Review of a helical minibinder against an Actinomycetes VOC domain-containing protein

The target is a VOC domain-containing protein from Actinomycetes, and the sequence shown may be one domain of it.

Target sequence: MCEEPRVDLELDGLEVHFDHTAVAAPRIADLLPLYRDLLGGRHLGGGGDNRAAGYRTLQLTYANGNKVELMEPLAGSTFFDSFFELTRGRGGVHHLNFHVNDLDAAVARLTARGYRLHGLNRSDVRWQEVFLHPKEAHGVLIQLAQPGPRDPAEPRPSLEEVLAGRGRNGNGIPSP

The site combines a helical stretch (D81, S82, F83, E85, L86), the loop before it (T78, F79, F80), strand residues N50, H94, E129 and F131, and surrounding loops that include A52, A53, H118, G119, N121 and L141. P134 and K135 lie at one edge. The surface is mostly greasy, with charges at D81, E85, E129 and K135.

The binder is a 64-residue minibinder. Its second helix carries most of the interface, and its first helix adds R22, which reaches the target's S82 and E85.

Starting sequence: MSKEERIEELKEKAKEKMKEMREKFRKKKENGDATDDDELDFAYYEPEFYFELQDKINEVEKEN

The predicted pose of the binder on its target:
């Protein structure tokens, strides 16, 4: 736990916090012996398929509250083909996710500083997002997201349901 | 041209750009000319083109 007080960057109340690391591999099931069974990640209902982009996710939460998102391509997807070619089929850390309290303000500040942003999507108020290309971020794909309110009555799929493609449908719908 | 037809045209252009990007990288790699930036472009071009396509589709759907 960090004991140092947070110093907000006072560009008018914009808050940013790290939420998760994403790891991509050919199959999520191959990651579970390490990330769940040995390292203690717990599935608390996060994950599902993004059929438009062609990937599946499963989120694991660790005891300190940190999260790892495990990702795999859907059948026929090319979403990770070049990433897997570069990592010689092993996969690896794919992106970092930060939550922001105001995505428009974050976009404005980054673009004012010369950063290029891609994939801005505000169509789902539960998860608005934009990306920094790795060339802008020292080799790391960065996802900035503004999560919205969650329906506490929404069913949470089991790990087995997520792996079978029966998790939540949507464009990378965030873990509860 | 209808919005649906314009969106399909954008999707086809994105597919063509993906093929061109892969071929350009293969040639650079075979010739020993690939830079670190070329590697990053190659590693993430599918997500990038998907994101760019989404931006363009959003703009078409906003038009009256």
């Amino acid at each position: 736990m960090c004991e140092e007080p947070r110093v907000d960057l006072e560009l008018d109340g914009l808050e940013v916090h790290f939420d998760h690391t994403a790891v991509a591999a050919p199959r999520i099931a191959d990651l579970l012996p390490l990330y769940r069974d040995l390292l203690g990640g717990r599935h608390l209902g996060g994950g599902g398929d993004n059929r438009a982009a062609g990937y599946r996710t499963l989120q694991l939460t660790y005891a300190n509250g940190n999260k790892v998102e495990l990702m795999e391509p859907l059948a026929g997807s090319t979403f990770f083909d070049s990433f897997f070619e570069l990592t010689r089929g092993r996969g690896g850390v794919h992106h970092l996710n930060f939550h922001v309290n105001d995505l428009d303000a974050a976009v404005a500040r980054l673009t004012a500083r010369g950063y290029r942003l891609h994939g801005l999507n505000r169509s789902d108020v539960r998860w608005q997002e934009v990306f920094l290309h790795p060339k802008e971020a020292h080799g790391v794909l960065i996802q900035l997201a503004q999560p919205g309110p969650r329906d506490p009555a929404e069913p949470r799929p089991s790990l087995e349901e997520v792996l079978a493609g029966r998790g939540r449908n949507g464009n990378g719908i965030p873990s509860p | 041209m209808s919005k649906e037809e314009r969106i399909e045209e954008l999707k086809e252009k994105a597919k063509e750009k993906m093929k061109e990007m892969r071929e350009k990288f293969r040639k650079k790699k075979e010739n020993g000319d690939a830079t670190d930036d070329d590697e990053l472009d190659f590693a993430y071009y599918e997500p990038e083109f998907y994101f760019e396509l989404q931006d363009k589709i959003n703009e078409v759907e906003k038009e009256n």

All structures and all changes in binding described here are computed predictions; no measurement has confirmed them. Each mutant is compared with the parent sequence, meaning the best design so far.

1. Y50N and F51L are both on helix 2. Scoring of the double mutant against the target places it far below the parent sequence, as a prediction. In the parent, Y50 packs against the target's A52 and A53, and F51 against its G119 and F131. The mutant has no reliably modelled placement, so its new contacts can't be read. Losing two aromatic rings from a greasy surface is a plausible cause. The parent is unchanged.

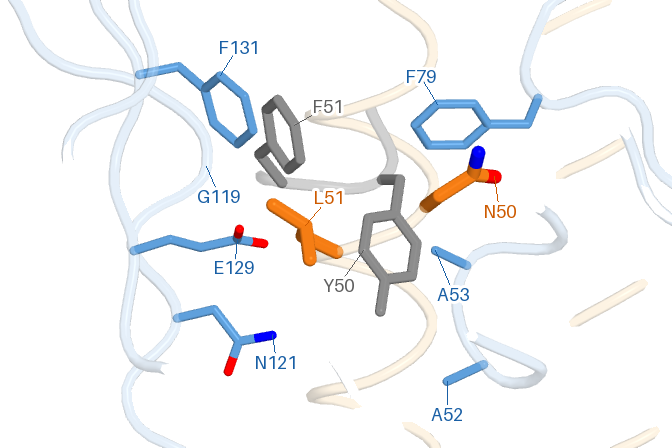
Mutations Y50N and F51L near target residues A52, A53, G119 and F131, with the old side chains gray, the new ones orange and the target blue. Here and below, any dashes link polar atoms that lie close in one sampled model; the text counts only contacts that most of the models share.

2. Mutant Y44I, F51L: binding is predicted to deteriorate greatly versus the parent sequence. Y44, mid-helix 2, packs on the target's F83, H94, P134 and L141, and its side chain hydrogen-bonds to the backbone of H94. Isoleucine can't make that bond and has no ring, which may matter here. Again the model gives no dependable placement, and the two mutations can't be separated. The parent stays.

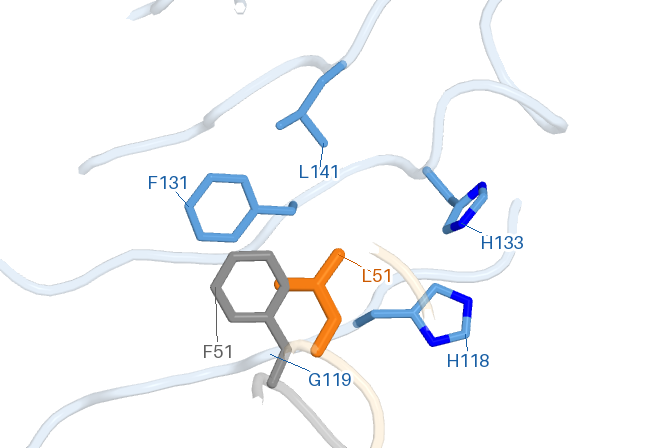
Mutation F51L beside target residues H118, G119 and F131.

3. Note on F42Y with Q54R, both on helix 2: the pair is predicted to improve affinity for the target by a large margin. Y42 keeps F42's backbone hydrogen bond to the target's S82 and its packing on S82 and E85, then adds packing on L86 and a hydrogen bond to E85. R54 packs on N121, which Q54 hardly reached. The binder's R26 takes over the salt bridge to E85 from R22. The added hydroxyl probably suits the acidic E85, though the pair was not split. This mutant becomes the parent.

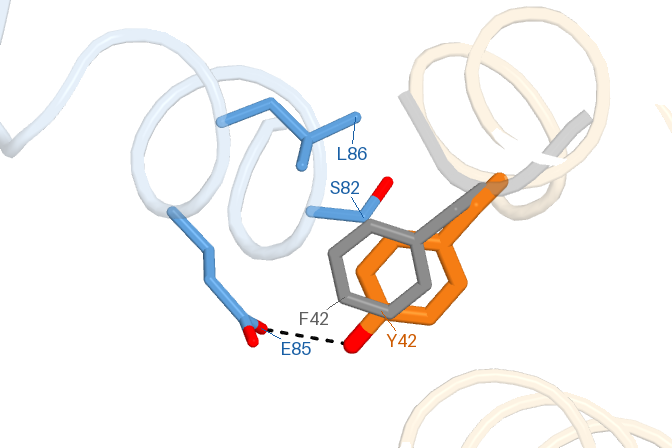
Mutation F42Y facing target residues S82, E85 and L86.

4. F25N lies on helix 1 and Y50F on helix 2. Scoring of this mutant against the target places it far below the parent sequence, by prediction. F25 had packed on the target's L86, and N25 makes no lasting contact. F50 leaves A52 and A53 for F79, while the whole binder shifts. Polar asparagine is likely a poor partner for greasy L86, but the shift blurs the reading. The parent stays.

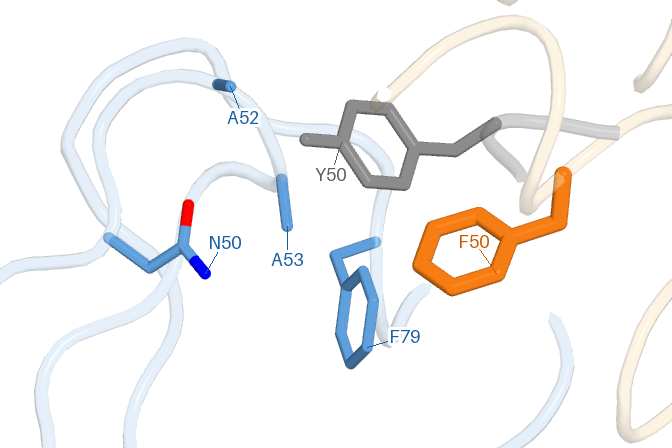
Mutation Y50F among target residues N50, A52, A53 and F79.

5. Mutant D41E, Y44W: binding is predicted to deteriorate greatly versus the parent sequence. E41 keeps both the packing and the salt bridge that D41 makes with the target's K135. W44 holds on to H94 and L141 but loses F83, P134 and the hydrogen bond to the backbone of H94. Tryptophan may simply be too large for this spot. The parent is kept.

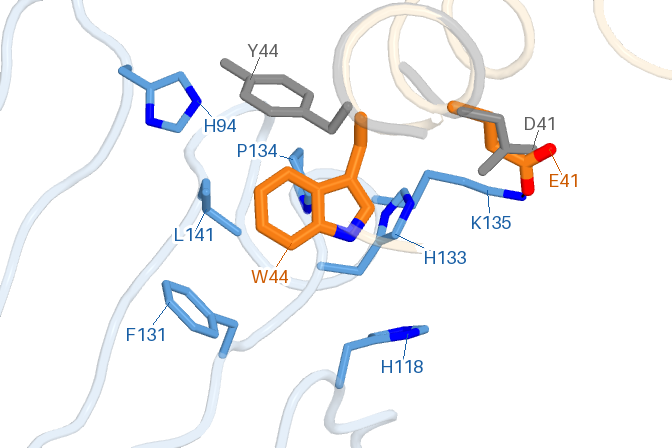
Mutations D41E and Y44W near target residues H94, P134, K135 and L141.

6. Note on Y42T, Y50L and R54L, three mutations on helix 2: together they are predicted to weaken affinity for the target severely. They remove the side chains that meet S82, E85 and L86 (Y42), A52 and A53 (Y50), and N121 (R54). No trustworthy placement is modelled for the mutant. Threonine and leucine lack the rings they replace, a likely handicap, but no single mutation can be blamed. The parent is unchanged.

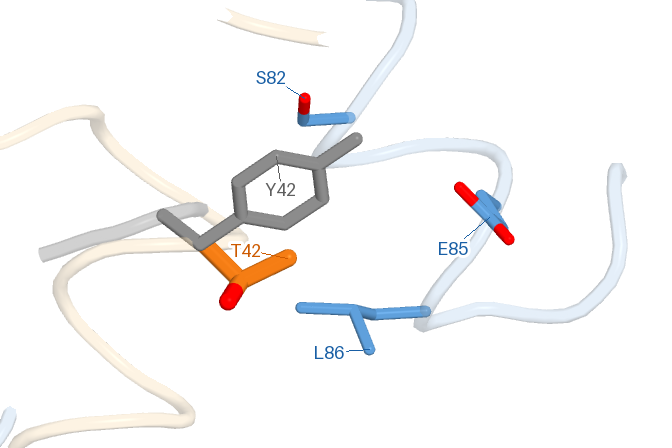
Mutation Y42T by target residues S82, E85 and L86.

7. F25D and R26H are neighbors on helix 1. Scoring of the double mutant against the target places it far below the parent sequence, again a prediction. F25 packs on the target's L86, and R26 forms a salt bridge with E85. Aspartate puts a negative charge close to the acidic E85, which probably repels it. The mutant's own contacts can't be modelled with confidence. The parent stays.

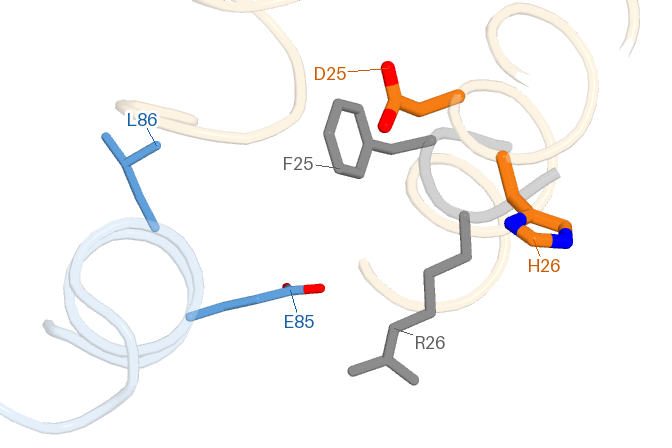
Mutations F25D and R26H facing target residues E85 and L86.

8. Mutant Y44F, P47L: binding is predicted to improve over the parent sequence. F44 keeps all of Y44's packing on the target's F83, H94, P134 and L141, giving up only the hydrogen bond to the backbone of H94. L47 keeps P47's contact with F79 and adds L141. Nearby, the binder's E48 gains a hydrogen bond to H118, and E46 is no longer close to the like-charged D81. The extra greasy contact from leucine may help, but the pair arrived together. This mutant is the new parent.

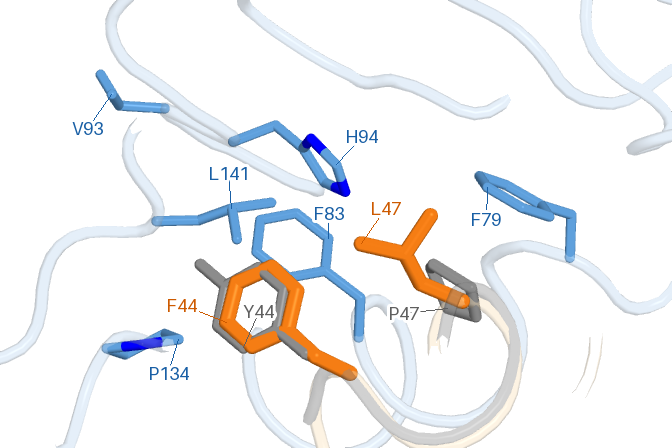
Mutations Y44F and P47L among target residues F79, F83, H94, P134 and L141.

9. Note on D36R with Y50N, at the start and the middle of helix 2: the pair is predicted to weaken affinity for the target greatly. Residue 36 has no lasting contact with the target either before or after. N50 abandons A52 and A53 and packs on F79 instead. That points toward position 50, where a small polar side chain probably replaces a ring poorly, although the pair doesn't prove it. The parent is unchanged.

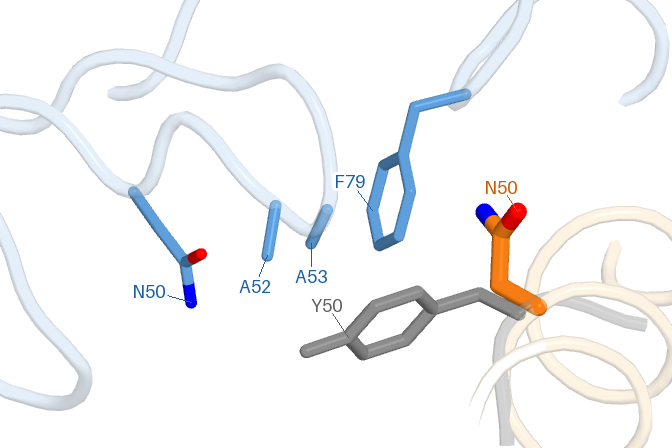
Mutation Y50N near target residues N50, A52, A53 and F79.

10. E39M and F44M both sit on helix 2. Scoring of the double mutant against the target places it below the parent sequence, by prediction. Residue 39 only grazes the target's L86 in either form. M44 retains P134 and L141 and picks up H133, but loses F83 and H94. A flexible, non-aromatic chain may be a weaker match than phenylalanine here. The parent is kept.

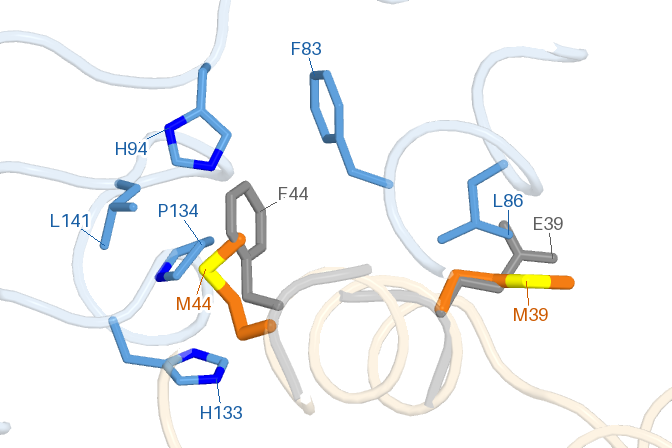
Mutations E39M and F44M near target residues F83, L86, H94, P134 and L141.

11. Mutant E39W, E48L, F51L: binding is predicted to hold about steady versus the parent sequence. W39 now packs on the target's E85 and L86. L48 keeps H118 and H133 without E48's hydrogen bond to H118, and L51 keeps G119 and F131 but not H118. Elsewhere the binder's R54 gains a salt bridge with E129, while F25 and Y42 lose L86. Gains and losses appear to offset one another. The parent is unchanged.

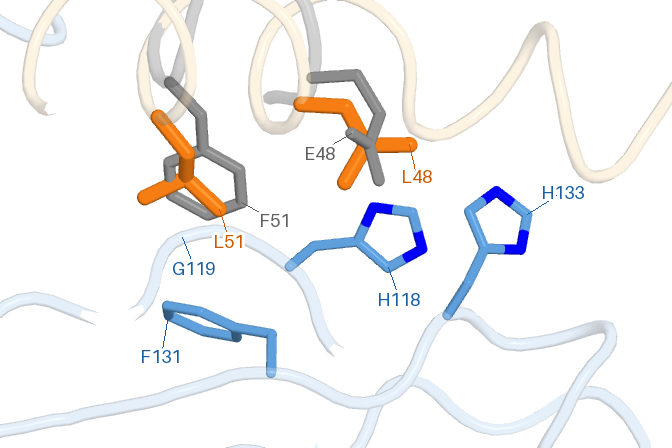
Mutations E48L and F51L beside target residues H118, G119, F131 and H133.

12. Note on L40F and F51I, on helix 2: the pair is predicted to weaken affinity for the target greatly. F40 touches the same target residues as L40, namely P134, K135 and G139. I51 keeps G119 and F131 but drops H118, and the binder's D37 loses K135. Other contacts are gained, so the contacts don't account for so large a fall. The parent stays.

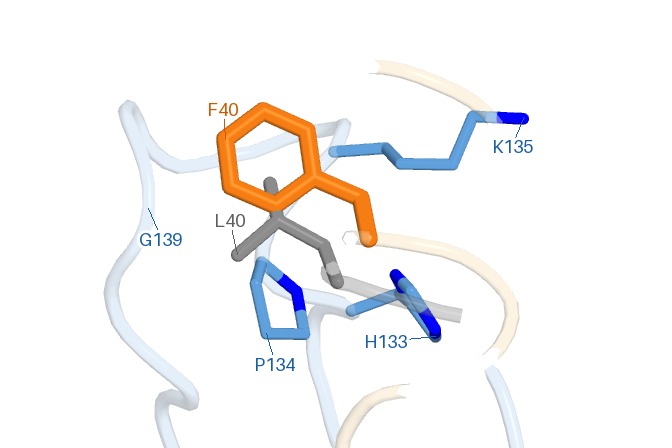
Mutation L40F against target residues P134, K135 and G139.

13. R26L is on helix 1 and A43G on helix 2. Scoring of the double mutant against the target places it about level with the parent sequence, as predicted. L26 loses the salt bridge to the target's E85, but the binder's R22 forms one instead, which may explain the balance. The backbone at residue 43 moves its hydrogen bond from F83 to S82. The parent is kept.

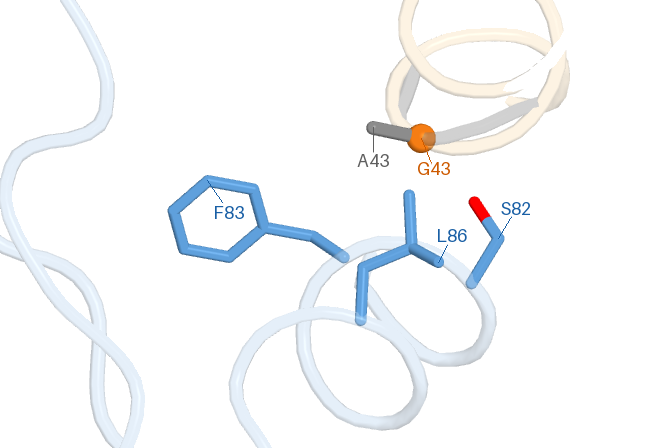
Mutation A43G near target residues S82, F83 and L86.

14. Mutant A43G, F51L: binding is predicted to improve over the parent sequence. G43 again hydrogen-bonds through its backbone to the target's S82 rather than F83. L51 keeps its packing on G119 and F131 and gives up H118. The binder's R54 gains a salt bridge with E129, and that opposite-charge pairing is a possible source of the gain. Neither mutation can take the credit alone. This mutant becomes the parent.

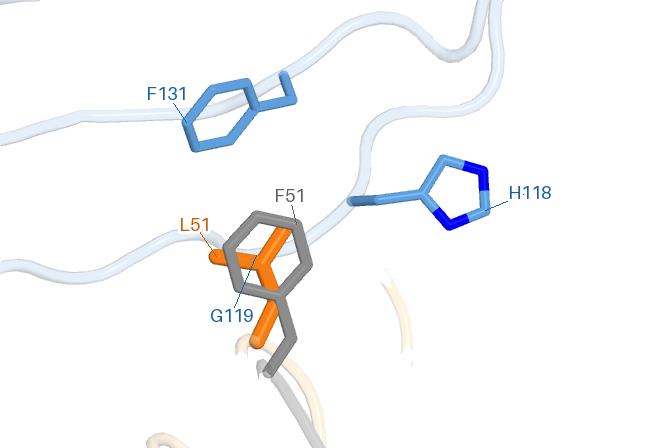
Mutation F51L with target residues H118, G119 and F131.

15. Note on Y45E and E46S, adjacent on helix 2: the pair is predicted to weaken affinity for the target. E45 still packs on S82, as Y45 does. S46 keeps F79 and bonds to its backbone, but loses both of E46's hydrogen bonds to S82. The shorter serine may not reach S82 well in this arrangement. The parent is unchanged.

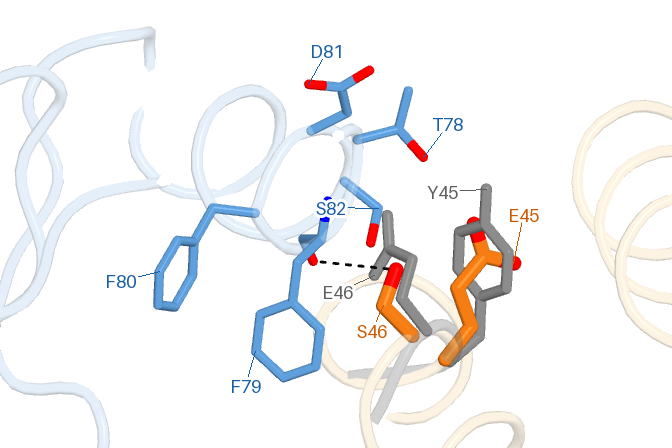
Mutations Y45E and E46S around target residues F79, D81 and S82.

16. E46S and Y50N lie one helical turn apart on helix 2. Scoring of the double mutant against the target places it far below the parent sequence, by prediction. S46 actually gains hydrogen bonds, spanning T78, F79, D81 and S82. N50 bonds to T78 and packs on F79, but leaves A52 and A53, and Y42 loses S82 and L86. Extra polar bonds apparently don't make up for the lost packing. The parent stays.

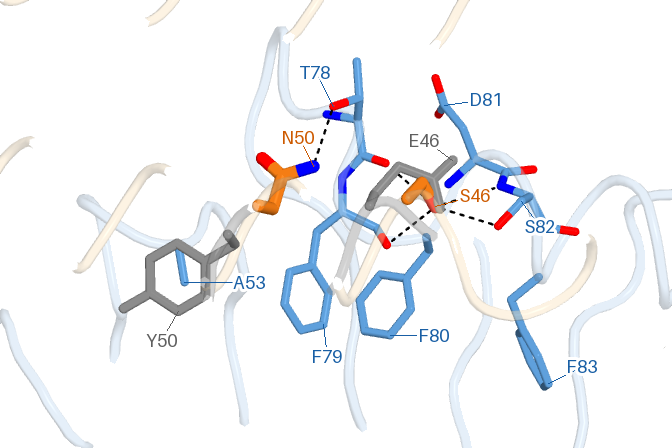
Mutations E46S and Y50N among target residues A53, T78, F79, D81 and S82.

17. Mutant A14I, F25Y, E48M: binding is predicted to improve over the parent sequence. Residue 14, on helix 1, has no lasting contact with the target in either form, and residue 25 only brushes L86. M48, on helix 2, packs on H118 and H133 just as E48 does. The contacts don't explain the gain, and the three mutations were not separated. This mutant is the new parent.

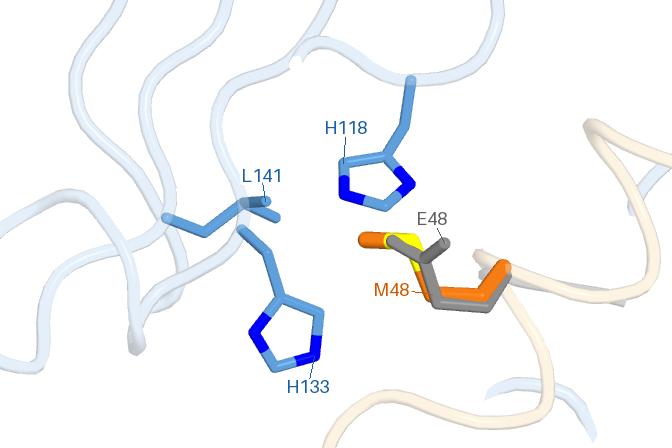
Mutation E48M beside target residues H118, H133 and L141.

18. Note on M18L, on helix 1, with Y50N, on helix 2: the pair is predicted to weaken affinity for the target. L18 only grazes T78. N50 bonds to T78 and packs on F79, again giving up A52 and A53. The binder shifts, and the backbone hydrogen bonds from Y42 and G43 to S82 disappear. Losing the tyrosine ring may loosen the fit, though the shift makes this uncertain. The parent is unchanged.

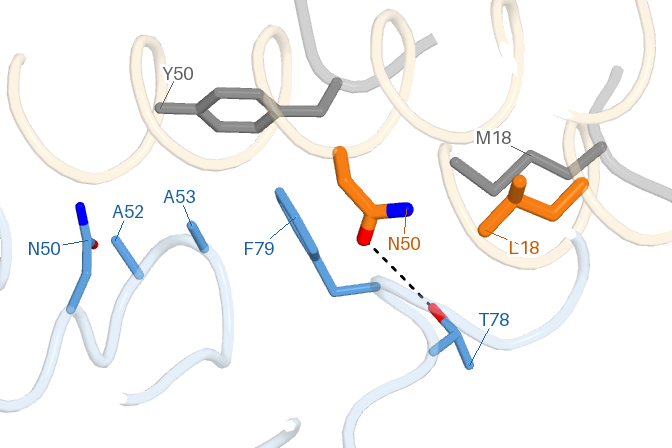
Mutations M18L and Y50N near target residues A52, A53, T78 and F79.

19. E46F and D55M are both on helix 2. Scoring of the double mutant against the target places it far below the parent sequence, as a prediction. F46 packs on T78 and F79 but loses both of E46's hydrogen bonds to S82, which a phenylalanine side chain can't form. M55 gains packing on G119. Y42 also loses L86, and L47 loses F131. The parent stays.

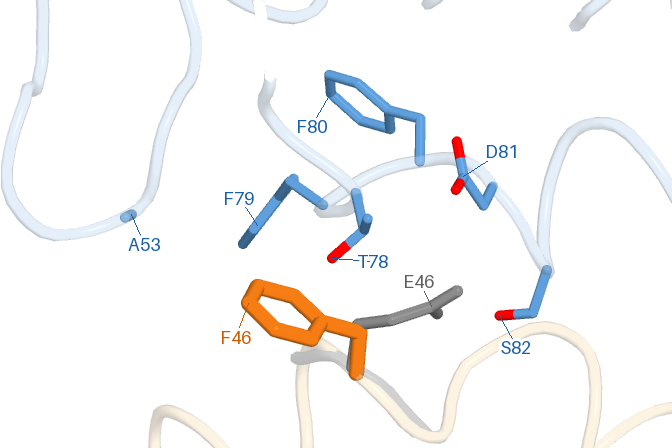
Mutation E46F near target residues T78, F79, D81 and S82.

The overall best is therefore the triple mutant of paragraph 17, which carries all the accepted mutations: A14I, F25Y, F42Y, A43G, Y44F, P47L, E48M, F51L and Q54R. It is predicted to bind far better than the starting design.

Final sequence: MSKEERIEELKEKIKEKMKEMREKYRKKKENGDATDDDELDYGFYELMFYLELRDKINEVEKEN

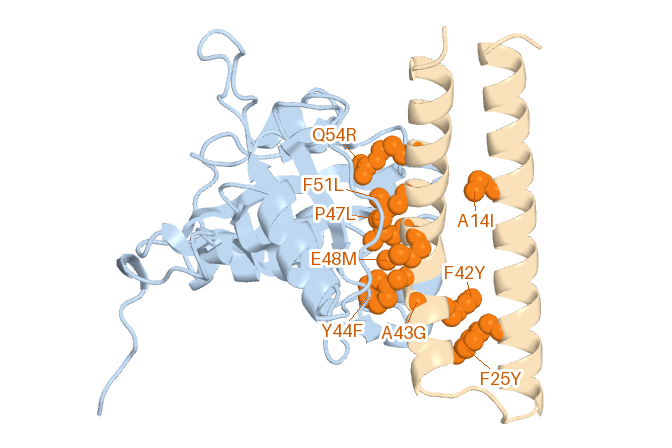
The whole final complex, with the target pale blue, the binder pale orange and the side chains that differ from the start shown as orange spheres.

What this target wants, as far as the predictions favor it, is a second helix with a greasy face and a few well-placed polar groups. Position 50 favors tyrosine against A52 and A53: every mutant with asparagine, phenylalanine or leucine there fares worse, though always alongside another mutation. Position 44 favors phenylalanine against F83, H94, P134 and L141; isoleucine, methionine and tryptophan all appear in weaker mutants. Position 42 favors tyrosine, which meets S82, E85 and L86.

Leucine at 47 and methionine at 48 sit in the best design, as does leucine at 51. That last leucine also appears in failed pairs, so its value depends on its partners. Glycine at 43 is tolerated and may help.

Among the polar positions, glutamate at 46 is worth keeping for S82, since serine and phenylalanine both come with losses. Arginine at 54 can pair with E129, and aspartate at 41 with K135. On helix 1, an arginine at 26 or 22 can answer E85, while asparagine or aspartate at 25 is best avoided near L86. Because nearly all these mutations were made in combination, each preference is a lead to test singly, not a settled rule.